Target, an acyl-CoA thioesterase from Rhodocyclales: MTLLPAVPVEIRELVLPMLANHHGTLFAGQGLQLMAKVAFMAARSLANCEVVMAGASAIDFLSPIPIGHVLTLRGQVVRVGRSSMTVQVTGLSEKAGSPATEVLGGTFEMVAIDADGRPCPIALP

Starting binder, a nanobody of 114 residues: QVQLVESGGGLVQVGGSLRLSCVVSGSDIDDAFMGWYRQAPGKRREMVADITESGFPFYAGSVKGRFTISRDNAKKTSYLQMNNVKPEDTGVYYCRLDDDGDYWGQGTQVTVSS

In silico complex, binder last:
């Protein structure tokens, strides 16, 4: 497997009551928003121009994420086209004293755009 | 040598539909951006729609929701589906190919009649 020149992007989120449903676990919509944010950041970092999300696929919510857990999301650009990028996102949940487990993931298609809202070719070093 | 040939233009009634085609020869279009532009008499040529190498479309605000750009890389063809046309859509429509070079077709006339 040939490594892309992109550095993975990671964010960490403490699941607080304001992010949770009445069952005490993270709203699925919040999880999706965090994945999209990481995908956006990974794609923009590589493309060095503005990006938009063209699509998402293989979105999995593998288990509930309770209040008090730390959710770590990692976005990795795994394919680069002329203006398009595929970002794979994984999310791990952990509680103090326990191993982190994979709890969500997804694949995001991102497109680089210029200041005029037109496709922006991605220059790789 | 790269050539772009538009077809499908003509007279269409307000509210009607028309489909434009652009066939590319002399190039592999798989990595190219493609687009449609138009020019009304006395006005500057303006972007109508663009489509990326991966098929992601962009539209001018005036046509969003009414026009659809698509591409068929196997046929080396770009399409512009024009629905619910308005008098202001009248003009010459040009196909654009953007890859290692910037290429334009000769244009096809679209006239929207009341």
């Amino acid at each position: 497997m040939t490594l892309l020149p992109a550095v993975p992007v990671e964010i960490r989120e403490l699941v607080l009551p304001m992010l949770a449903n009445h069952h005490g676990t993270l709203f699925a919509g919040q999880g999706l928003q965090l994945m999209a944010k990481v995908a956006f950041m990974a794609a923009r970092s590589l493309a060095n121009c503005e990006v938009v999300m063209a699509g998402a696929s293989a979105i999995d919510f593998l288990s509930p994420i309770p209040i008090g857990h730390v959710l770590t999301l990692r976005g990795q650009v795994v394919r680069v086209g002329r203006s398009s990028m595929t970002v794979q996102v994984t999310g791990l949940s952990e509680k103090a004293g326990s191993p982190a487990t994979e709890v969500l993931g997804g694949t995001f298609e991102m497109v680089a755009i210029d200041a005029d809202g037109r496709p922006c070719p991605i220059a790789l070093p | 040598q790269v050539q772009l040939v538009e077809s499908g233009g003509g007279l269409v009634q307000v509210g009607g539909s028309l489909r434009l085609s652009c066939v590319v020869s002399g190039s592999d279009i798989d990595d190219a951006f493609m687009g449609w532009y138009r020019q009304a008499p006395g006005k500057r040529r303006e972007m109508v729609a663009d489509i990326t190498e991966s098929g992601f479309p962009f539209y001018a605000g005036s046509v969003k929701g009414r026009f659809t750009i698509s591409r068929d890389n196997a046929k080396k063809t770009s399409y512009l589906q024009m629905n619910n046309v308005k008098p202001e859509d009248t003009g010459v429509y040009y196909c654009r190919l953007d890859d290692d070079g910037d290429y334009w077709g000769q244009g096809t006339q679209v006239t929207v009649s009341s």

The target site combines strand residues, including Val52, Arg79, Ser84 and Val111, with two loops, one carrying Gly81 to Ser83 and the other Gly117 to Pro121. The starting nanobody meets it with all three complementarity-determining loops (CDRs) and with framework residues Tyr37 and Met47. Numbering runs sequentially along each chain and follows no antibody scheme.

All structures and binding outcomes here come from computation, and none from laboratory measurement. Each variant mutates the best binder so far, called the incumbent.

## Variant 1

What is the verdict on F33E with E53G?

Prediction: Unfavourable, with much weaker binding. In the incumbent, Phe33 of CDR1 rests against target Arg82, Ser83, Pro119 and Pro121, while Glu53 of CDR2 hydrogen-bonds along the target backbone from Arg82 to Ser84. The variant cannot be placed reliably. Losing the ring, the hydrogen bonds or both could be responsible.

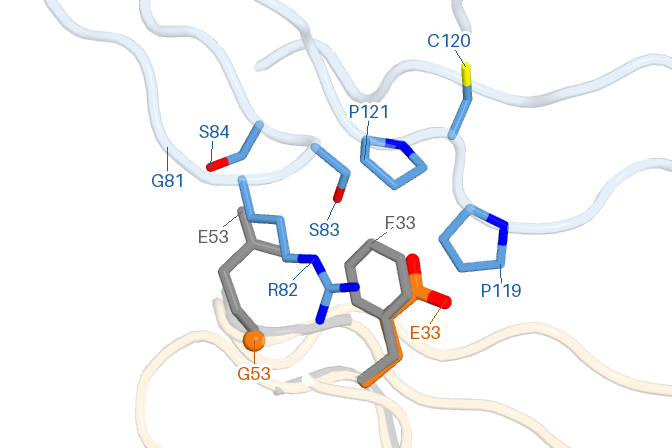
F33E and E53G laid onto the earlier pose near target Arg82 to Ser84 and Pro119, with old side chains gray, new ones orange and target residues blue. Throughout, dashed lines are the polar contacts of just the one model drawn; the text goes by what most predictions agree on, which may be fewer bonds.

## Variant 2

Should you expect D31W to leave binding intact, or change it?

Prediction: Change it, for the better. Asp31 of CDR1 hydrogen-bonds through its backbone to target Arg82. Trp31 keeps that bond and also lies against target Gly81 and Arg82. The added surface probably outweighs the loss of a backbone hydrogen bond from binder Asp99 to the same arginine. D31W is carried forward.

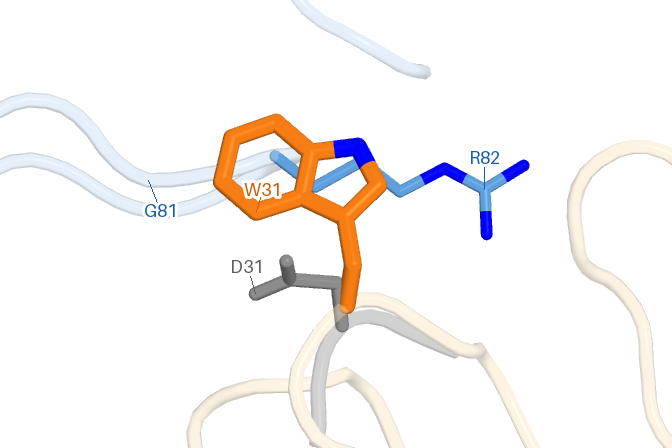
D31W beside target Gly81 and Arg82.

## Variant 3

What do A32I and S54R together do to affinity?

Prediction: They lower it sharply. Ala32 of CDR1 only grazes target Arg82, as Ser54 of CDR2 does target Ser84, and the variant has no dependable docking arrangement. The new arginine may be repelled by target Arg79, or the isoleucine may crowd CDR1, but neither mutation is tested alone.

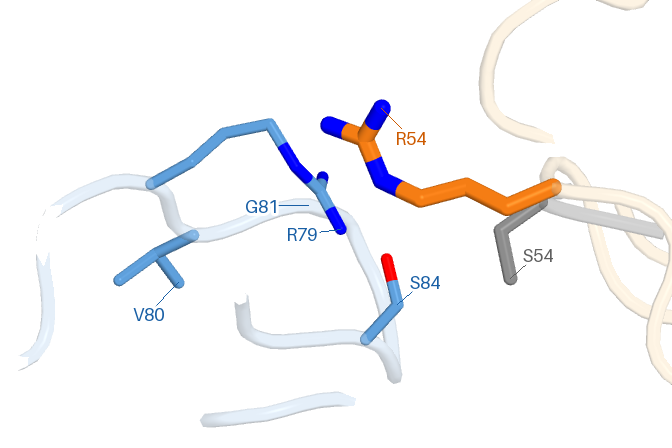
S54R laid onto the earlier pose near target Arg79, Gly81 and Ser84.

## Variant 4

Does the variant with F33I and S54F lose affinity?

Prediction: No, it gains affinity. Binder Ile33 keeps most of the old ring's neighbours, exchanging target Pro121 for Cys120. Phe54 covers target Arg79, Gly81, Ser84 and Met85, a patch the serine hardly reaches, and binder Thr52 gains a hydrogen bond to Ser84. Meanwhile, binder Trp31 lets go of target Arg82, and binder Asp50 loses its salt bridge to target Arg118. Covering that patch with a flat ring plausibly helps, though the two mutations cannot be separated. Both are carried forward.

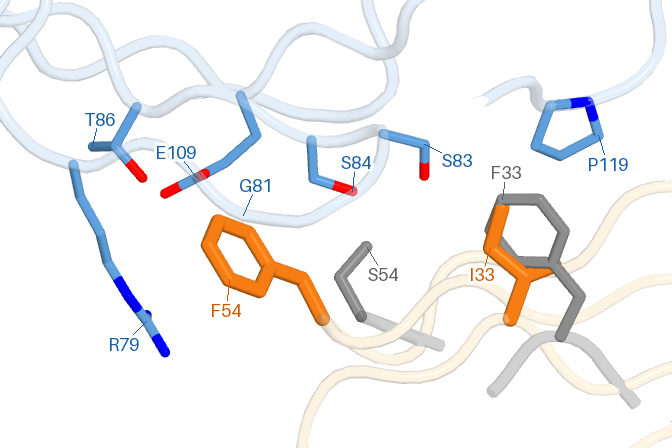
F33I and S54F among target Arg79, Gly81, Ser83, Ser84 and Pro119.

## Variant 5

Would the variant with W31D and P57A be preferred over the incumbent?

Prediction: Yes, it binds better. By now binder Trp31 touches only target Gly81. The restored aspartate sits against target Arg82 and hydrogen-bonds to its backbone, suggesting that tryptophan's value depends on the surrounding design. Position 57 in CDR2 makes no lasting target contact as proline or alanine, but could act through loop shape. This variant becomes the incumbent.

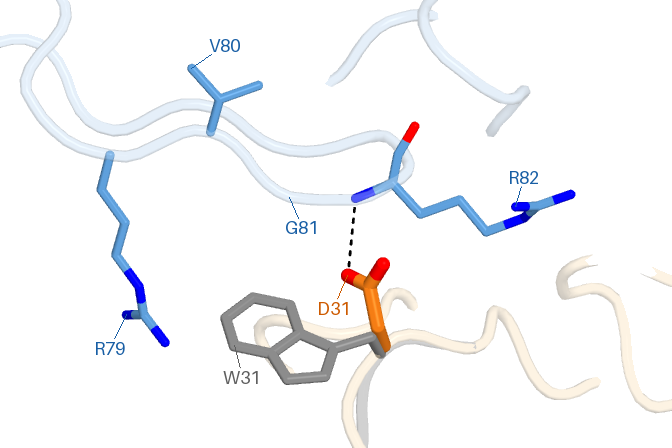
W31D beside target Arg79 to Arg82.

## Variant 6

What is the verdict on I33V with F54W?

Prediction: Unfavourable, with far weaker binding. Binder Ile33 fits against target Arg82, Ser83, Pro119 and Cys120, whereas the shorter valine only brushes the first two. Trp54 retains the phenylalanine's partners and adds target Val80, yet binder Asp31 and Thr52 lose hydrogen bonds. A gap at 33, displacement by the larger ring, or both may explain the drop.

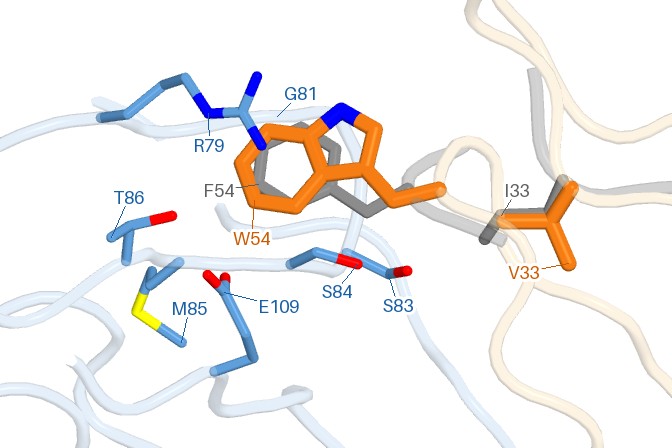
F54W and I33V with target Arg79, Gly81 and Ser83 to Met85.

## Variant 7

Should you expect T52H to preserve binding, or alter it?

Prediction: Alter it, much for the worse. Thr52 of CDR2 hydrogen-bonds to target Ser84 and nestles against target Val111 and Pro119. With histidine, no trustworthy complex emerges. The ring is probably too large for a space that suits threonine's hydroxyl and methyl groups.

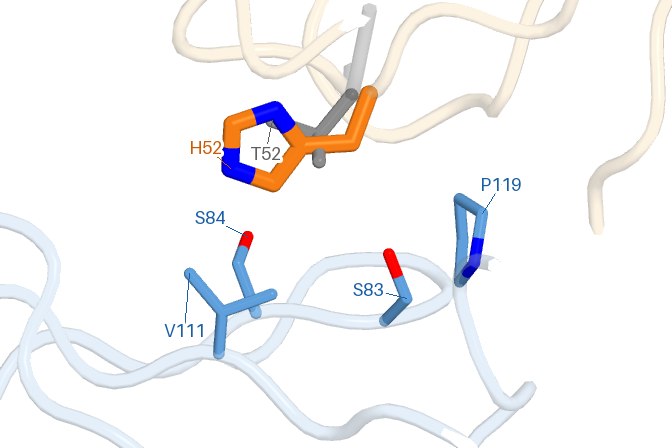
T52H among target Ser83, Ser84, Val111 and Pro119.

## Variant 8

What happens to affinity with F54V and D98G?

Prediction: It falls steeply. Binder Val54 only skims target Arg79 and Ser84, leaving the ring's patch mostly uncovered. In CDR3, Gly98 gives up the aspartate's salt bridge and backbone hydrogen bond to target Arg82. Binder Asp31 and Asp100 form new salt bridges with that arginine, apparently without making up the losses.

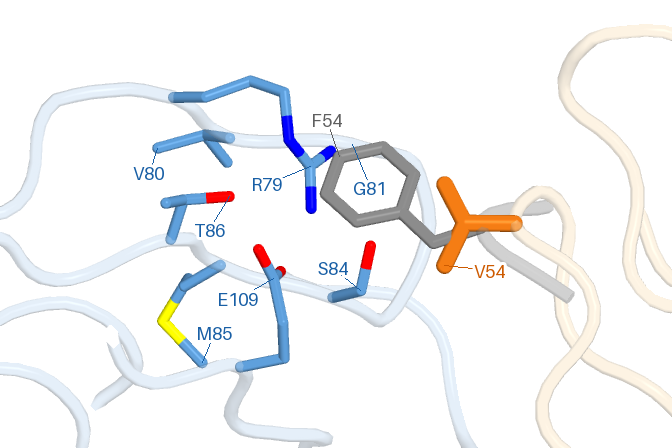
F54V facing target Arg79, Gly81, Ser84 and Met85.

## Variant 9

Does the variant with F54S and D100K lose affinity?

Prediction: Yes, affinity drops. Binder Ser54 replaces the ring's broad contact with hydrogen bonds to target Arg79 and Ser84, while binder Thr52 loses its own bond to Ser84. Position 100 in CDR3 stays at the fringe of target Arg82, but now shares its positive charge. Reduced packing and charge repulsion are both possible causes.

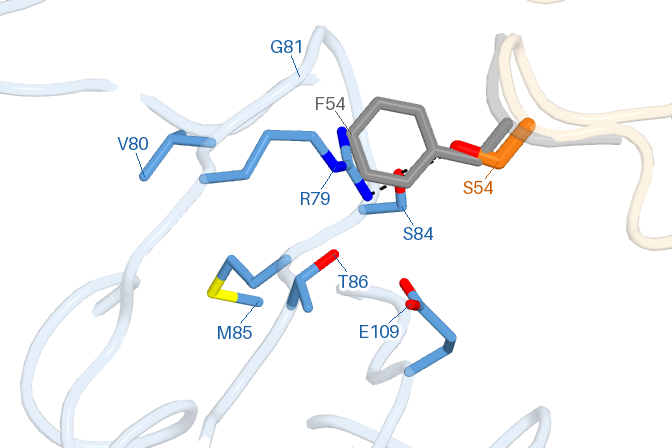
F54S beside target Arg79, Gly81, Ser84 and Met85.

## Variant 10

Would T52Q with E53A be preferred over the incumbent for engaging the target?

Prediction: No, the incumbent binds far better. Binder Gln52 stays against target Val111 and Pro119, trading the hydrogen bond to Ser84 for bonds to Ser83 and the Ala112 backbone. Ala53 cannot reproduce the glutamate's bonds to the target's Arg82 to Ser84 backbone and both serine side chains. Losing that network is a likely cost, though the longer residue at 52 may contribute.

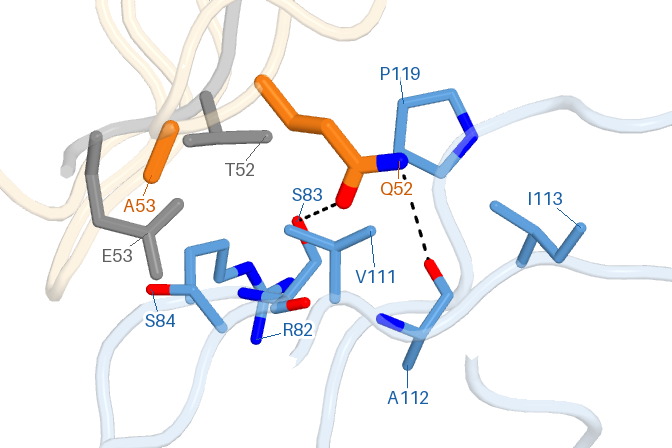
T52Q and E53A near target Arg82 to Ser84, Val111, Ala112 and Pro119.

## Variant 11

What is the verdict on E53A with D100E?

Prediction: Unfavourable, with binding greatly weakened. The variant settles into no convincing position. Binder Asp100 has only glancing contact with target Arg82, and glutamate preserves its charge, so suspicion falls mainly on removing the hydrogen bonds of binder Glu53.

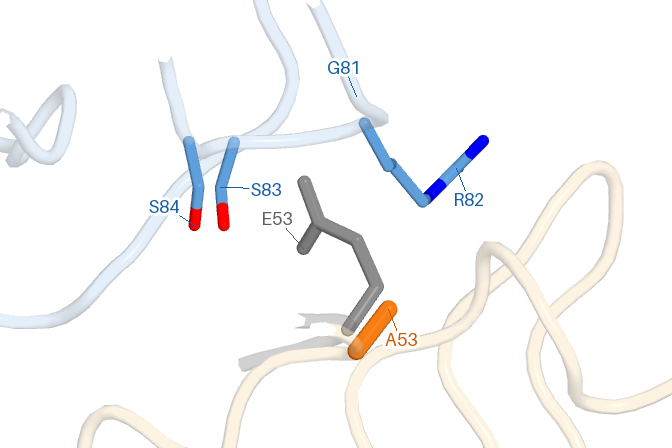
E53A laid onto the earlier pose beside target Gly81 to Ser84.

## Variant 12

Should you expect F58M to leave binding intact, or change it?

Prediction: Change it, and greatly for the worse. Phe58 of CDR2 lies on a nonpolar patch formed by target Val52, Val111 and Pro119. Methionine is also nonpolar, yet the variant's placement is uncertain. The patch seems to need the breadth and rigidity of a ring.

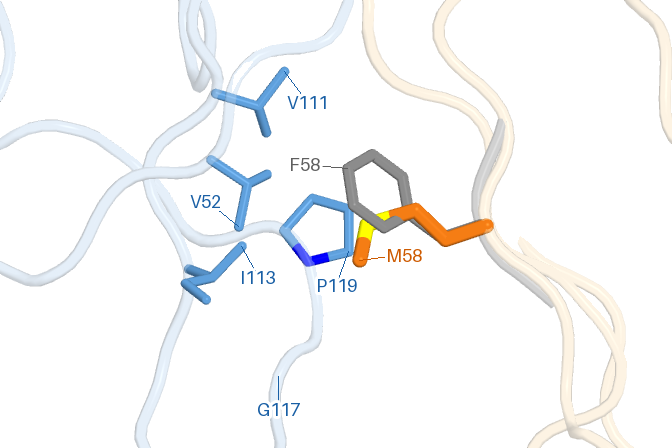
F58M near target Val52, Val111 and Pro119.

## Variant 13

What does E53G alone do to affinity?

Prediction: It lowers it drastically, and no reliable bound arrangement remains. This variant isolates the importance of binder Glu53. Its carboxylate probably anchors the target's Arg82 to Ser84 turn by accepting hydrogen bonds from backbone amides and serine hydroxyls. Glycine has no side chain to do this and may also loosen CDR2.

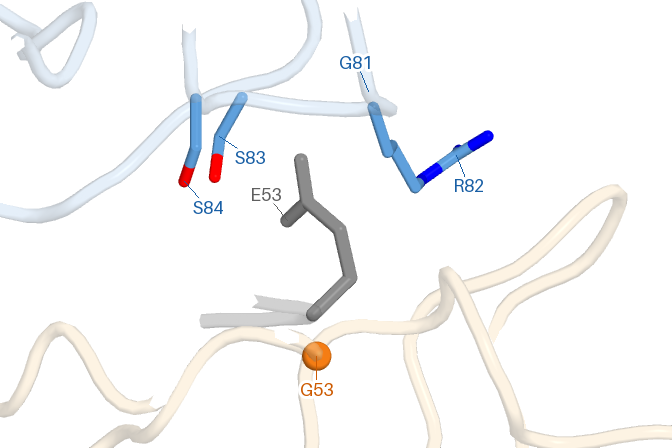
E53G laid onto the earlier pose beside target Gly81 to Ser84.

## Variant 14

Does the variant with D31N and D50E lose affinity?

Prediction: No, affinity is roughly preserved. Binder Asn31 keeps the hydrogen bond to the target Arg82 backbone, so a charge seems unnecessary here. In CDR2, Glu50 still touches target Pro119 but lacks the salt bridge to target Arg118, which Asp50 has regained in the incumbent. Binder Tyr37 loses Arg118 too, while the like-charge encounter of binder Arg96 with it disappears. These effects may be small or may cancel. The incumbent stays.

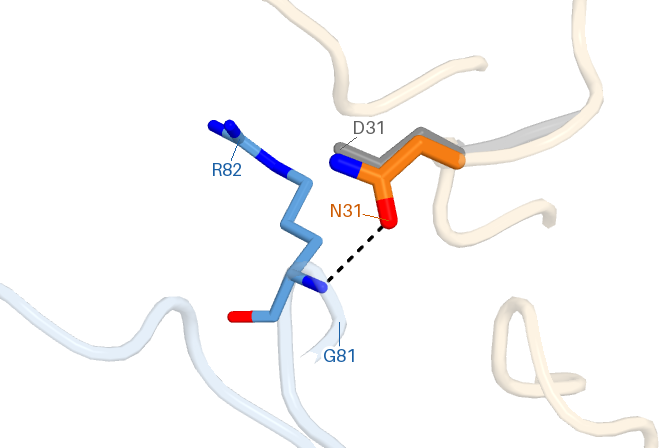
D31N beside target Gly81 and Arg82.

## Variant 15

Would the variant with F54K and R96S be preferred over the incumbent?

Prediction: No, the incumbent binds better. Binder Lys54 forms a salt bridge with target Glu109, but sits near the positive target Arg79 and gives up the ring's packing. Ser96 in CDR3 removes a like-charge pairing with target Arg118 and makes no lasting contact. Any electrostatic benefit appears too small to cover the losses.

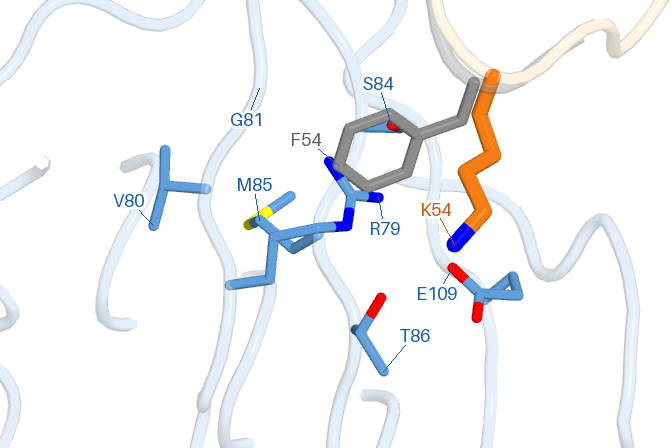
F54K with target Arg79, Ser84 and Glu109.

## Variant 16

What is the verdict on A57T with F58L?

Prediction: Unfavourable, with much weaker binding. The variant cannot be docked with confidence. Binder Ala57 has no regular partner on the target, whereas Phe58 covers target Val52, Val111 and Pro119. Leucine, like methionine, may be a poor substitute for the ring, although an effect of Thr57 cannot be excluded.

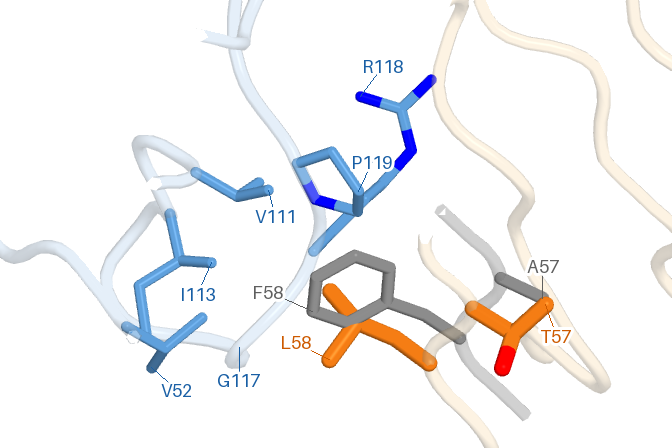
F58L and A57T near target Val52, Val111 and Pro119.

## Variant 17

Should you expect I33T with T52S to preserve binding, or alter it?

Prediction: Alter it, much for the worse. Binder Thr33 hydrogen-bonds to target Ser83 but loses isoleucine's packing across both target loops. Binder Ser52 remains against target Val111 and Pro119 without the bond to Ser84. The nanobody shifts, and its Tyr37 and Met47 no longer press against target Arg118. These small trims may remove the bulk that seats it.

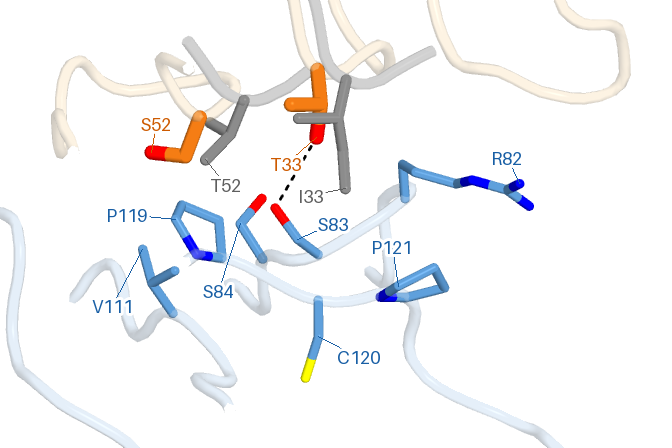
I33T and T52S among target Arg82 to Ser84, Val111, Pro119 and Cys120.

## Variant 18

What does D31E do to affinity?

Prediction: It leaves it about unchanged. Binder Glu31 only grazes target Arg82 and lacks the aspartate's hydrogen bond to its backbone, which suggests that this bond contributes little. The incumbent stays.

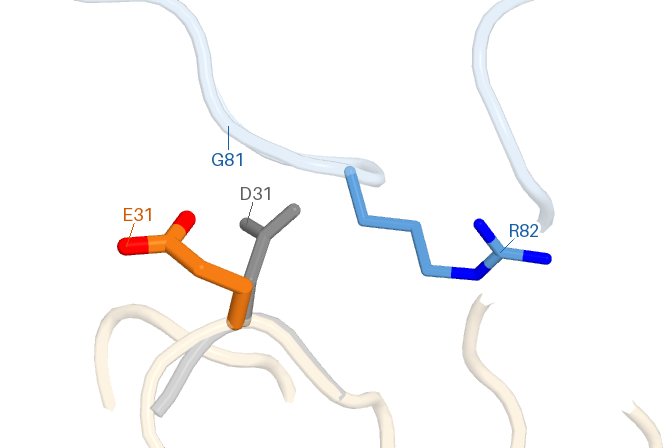
D31E beside target Gly81 and Arg82.

## What the target wants

The best design overall is variant 5: QVQLVESGGGLVQVGGSLRLSCVVSGSDIDDAIMGWYRQAPGKRREMVADITEFGFAFYAGSVKGRFTISRDNAKKTSYLQMNNVKPEDTGVYYCRLDDDGDYWGQGTQVTVSS

It carries F33I, S54F and P57A, with position 31 back at aspartate. Its interface is modelled with confidence, and it is predicted to bind far better than the starting nanobody.

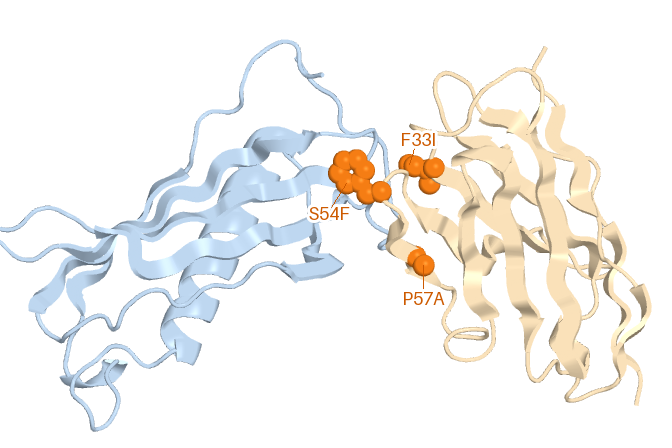
The final complex, with the target pale blue, the binder pale orange and the side chains changed by F33I, S54F and P57A as orange spheres.

The predictions favour an interface carried mainly by CDR2. Single mutations make the clearest case for three binder residues: Glu53 to hydrogen-bond with the target's Arg82 to Ser84 turn, a compact Thr52 between target Ser84, Val111 and Pro119, and an aromatic Phe58 on the neighbouring nonpolar patch. Paired mutations suggest Phe54 over target Arg79, Gly81, Ser84 and Met85, and a nonpolar residue at 33 large enough to span both target loops, as isoleucine does. Binder Asp98 may be worth keeping for its salt bridge to target Arg82, while position 31 accepts aspartate, asparagine or glutamate.

The predictions disfavour stripping the side chain from binder position 53, enlarging 52, or replacing the ring at 58 with methionine or leucine. Designs with valine or threonine at 33, or with small, positive or oversized residues at 54, also fare worse, though always alongside a second mutation. Across these variants, new salt bridges and hydrogen bonds do not appear to make up for lost close packing.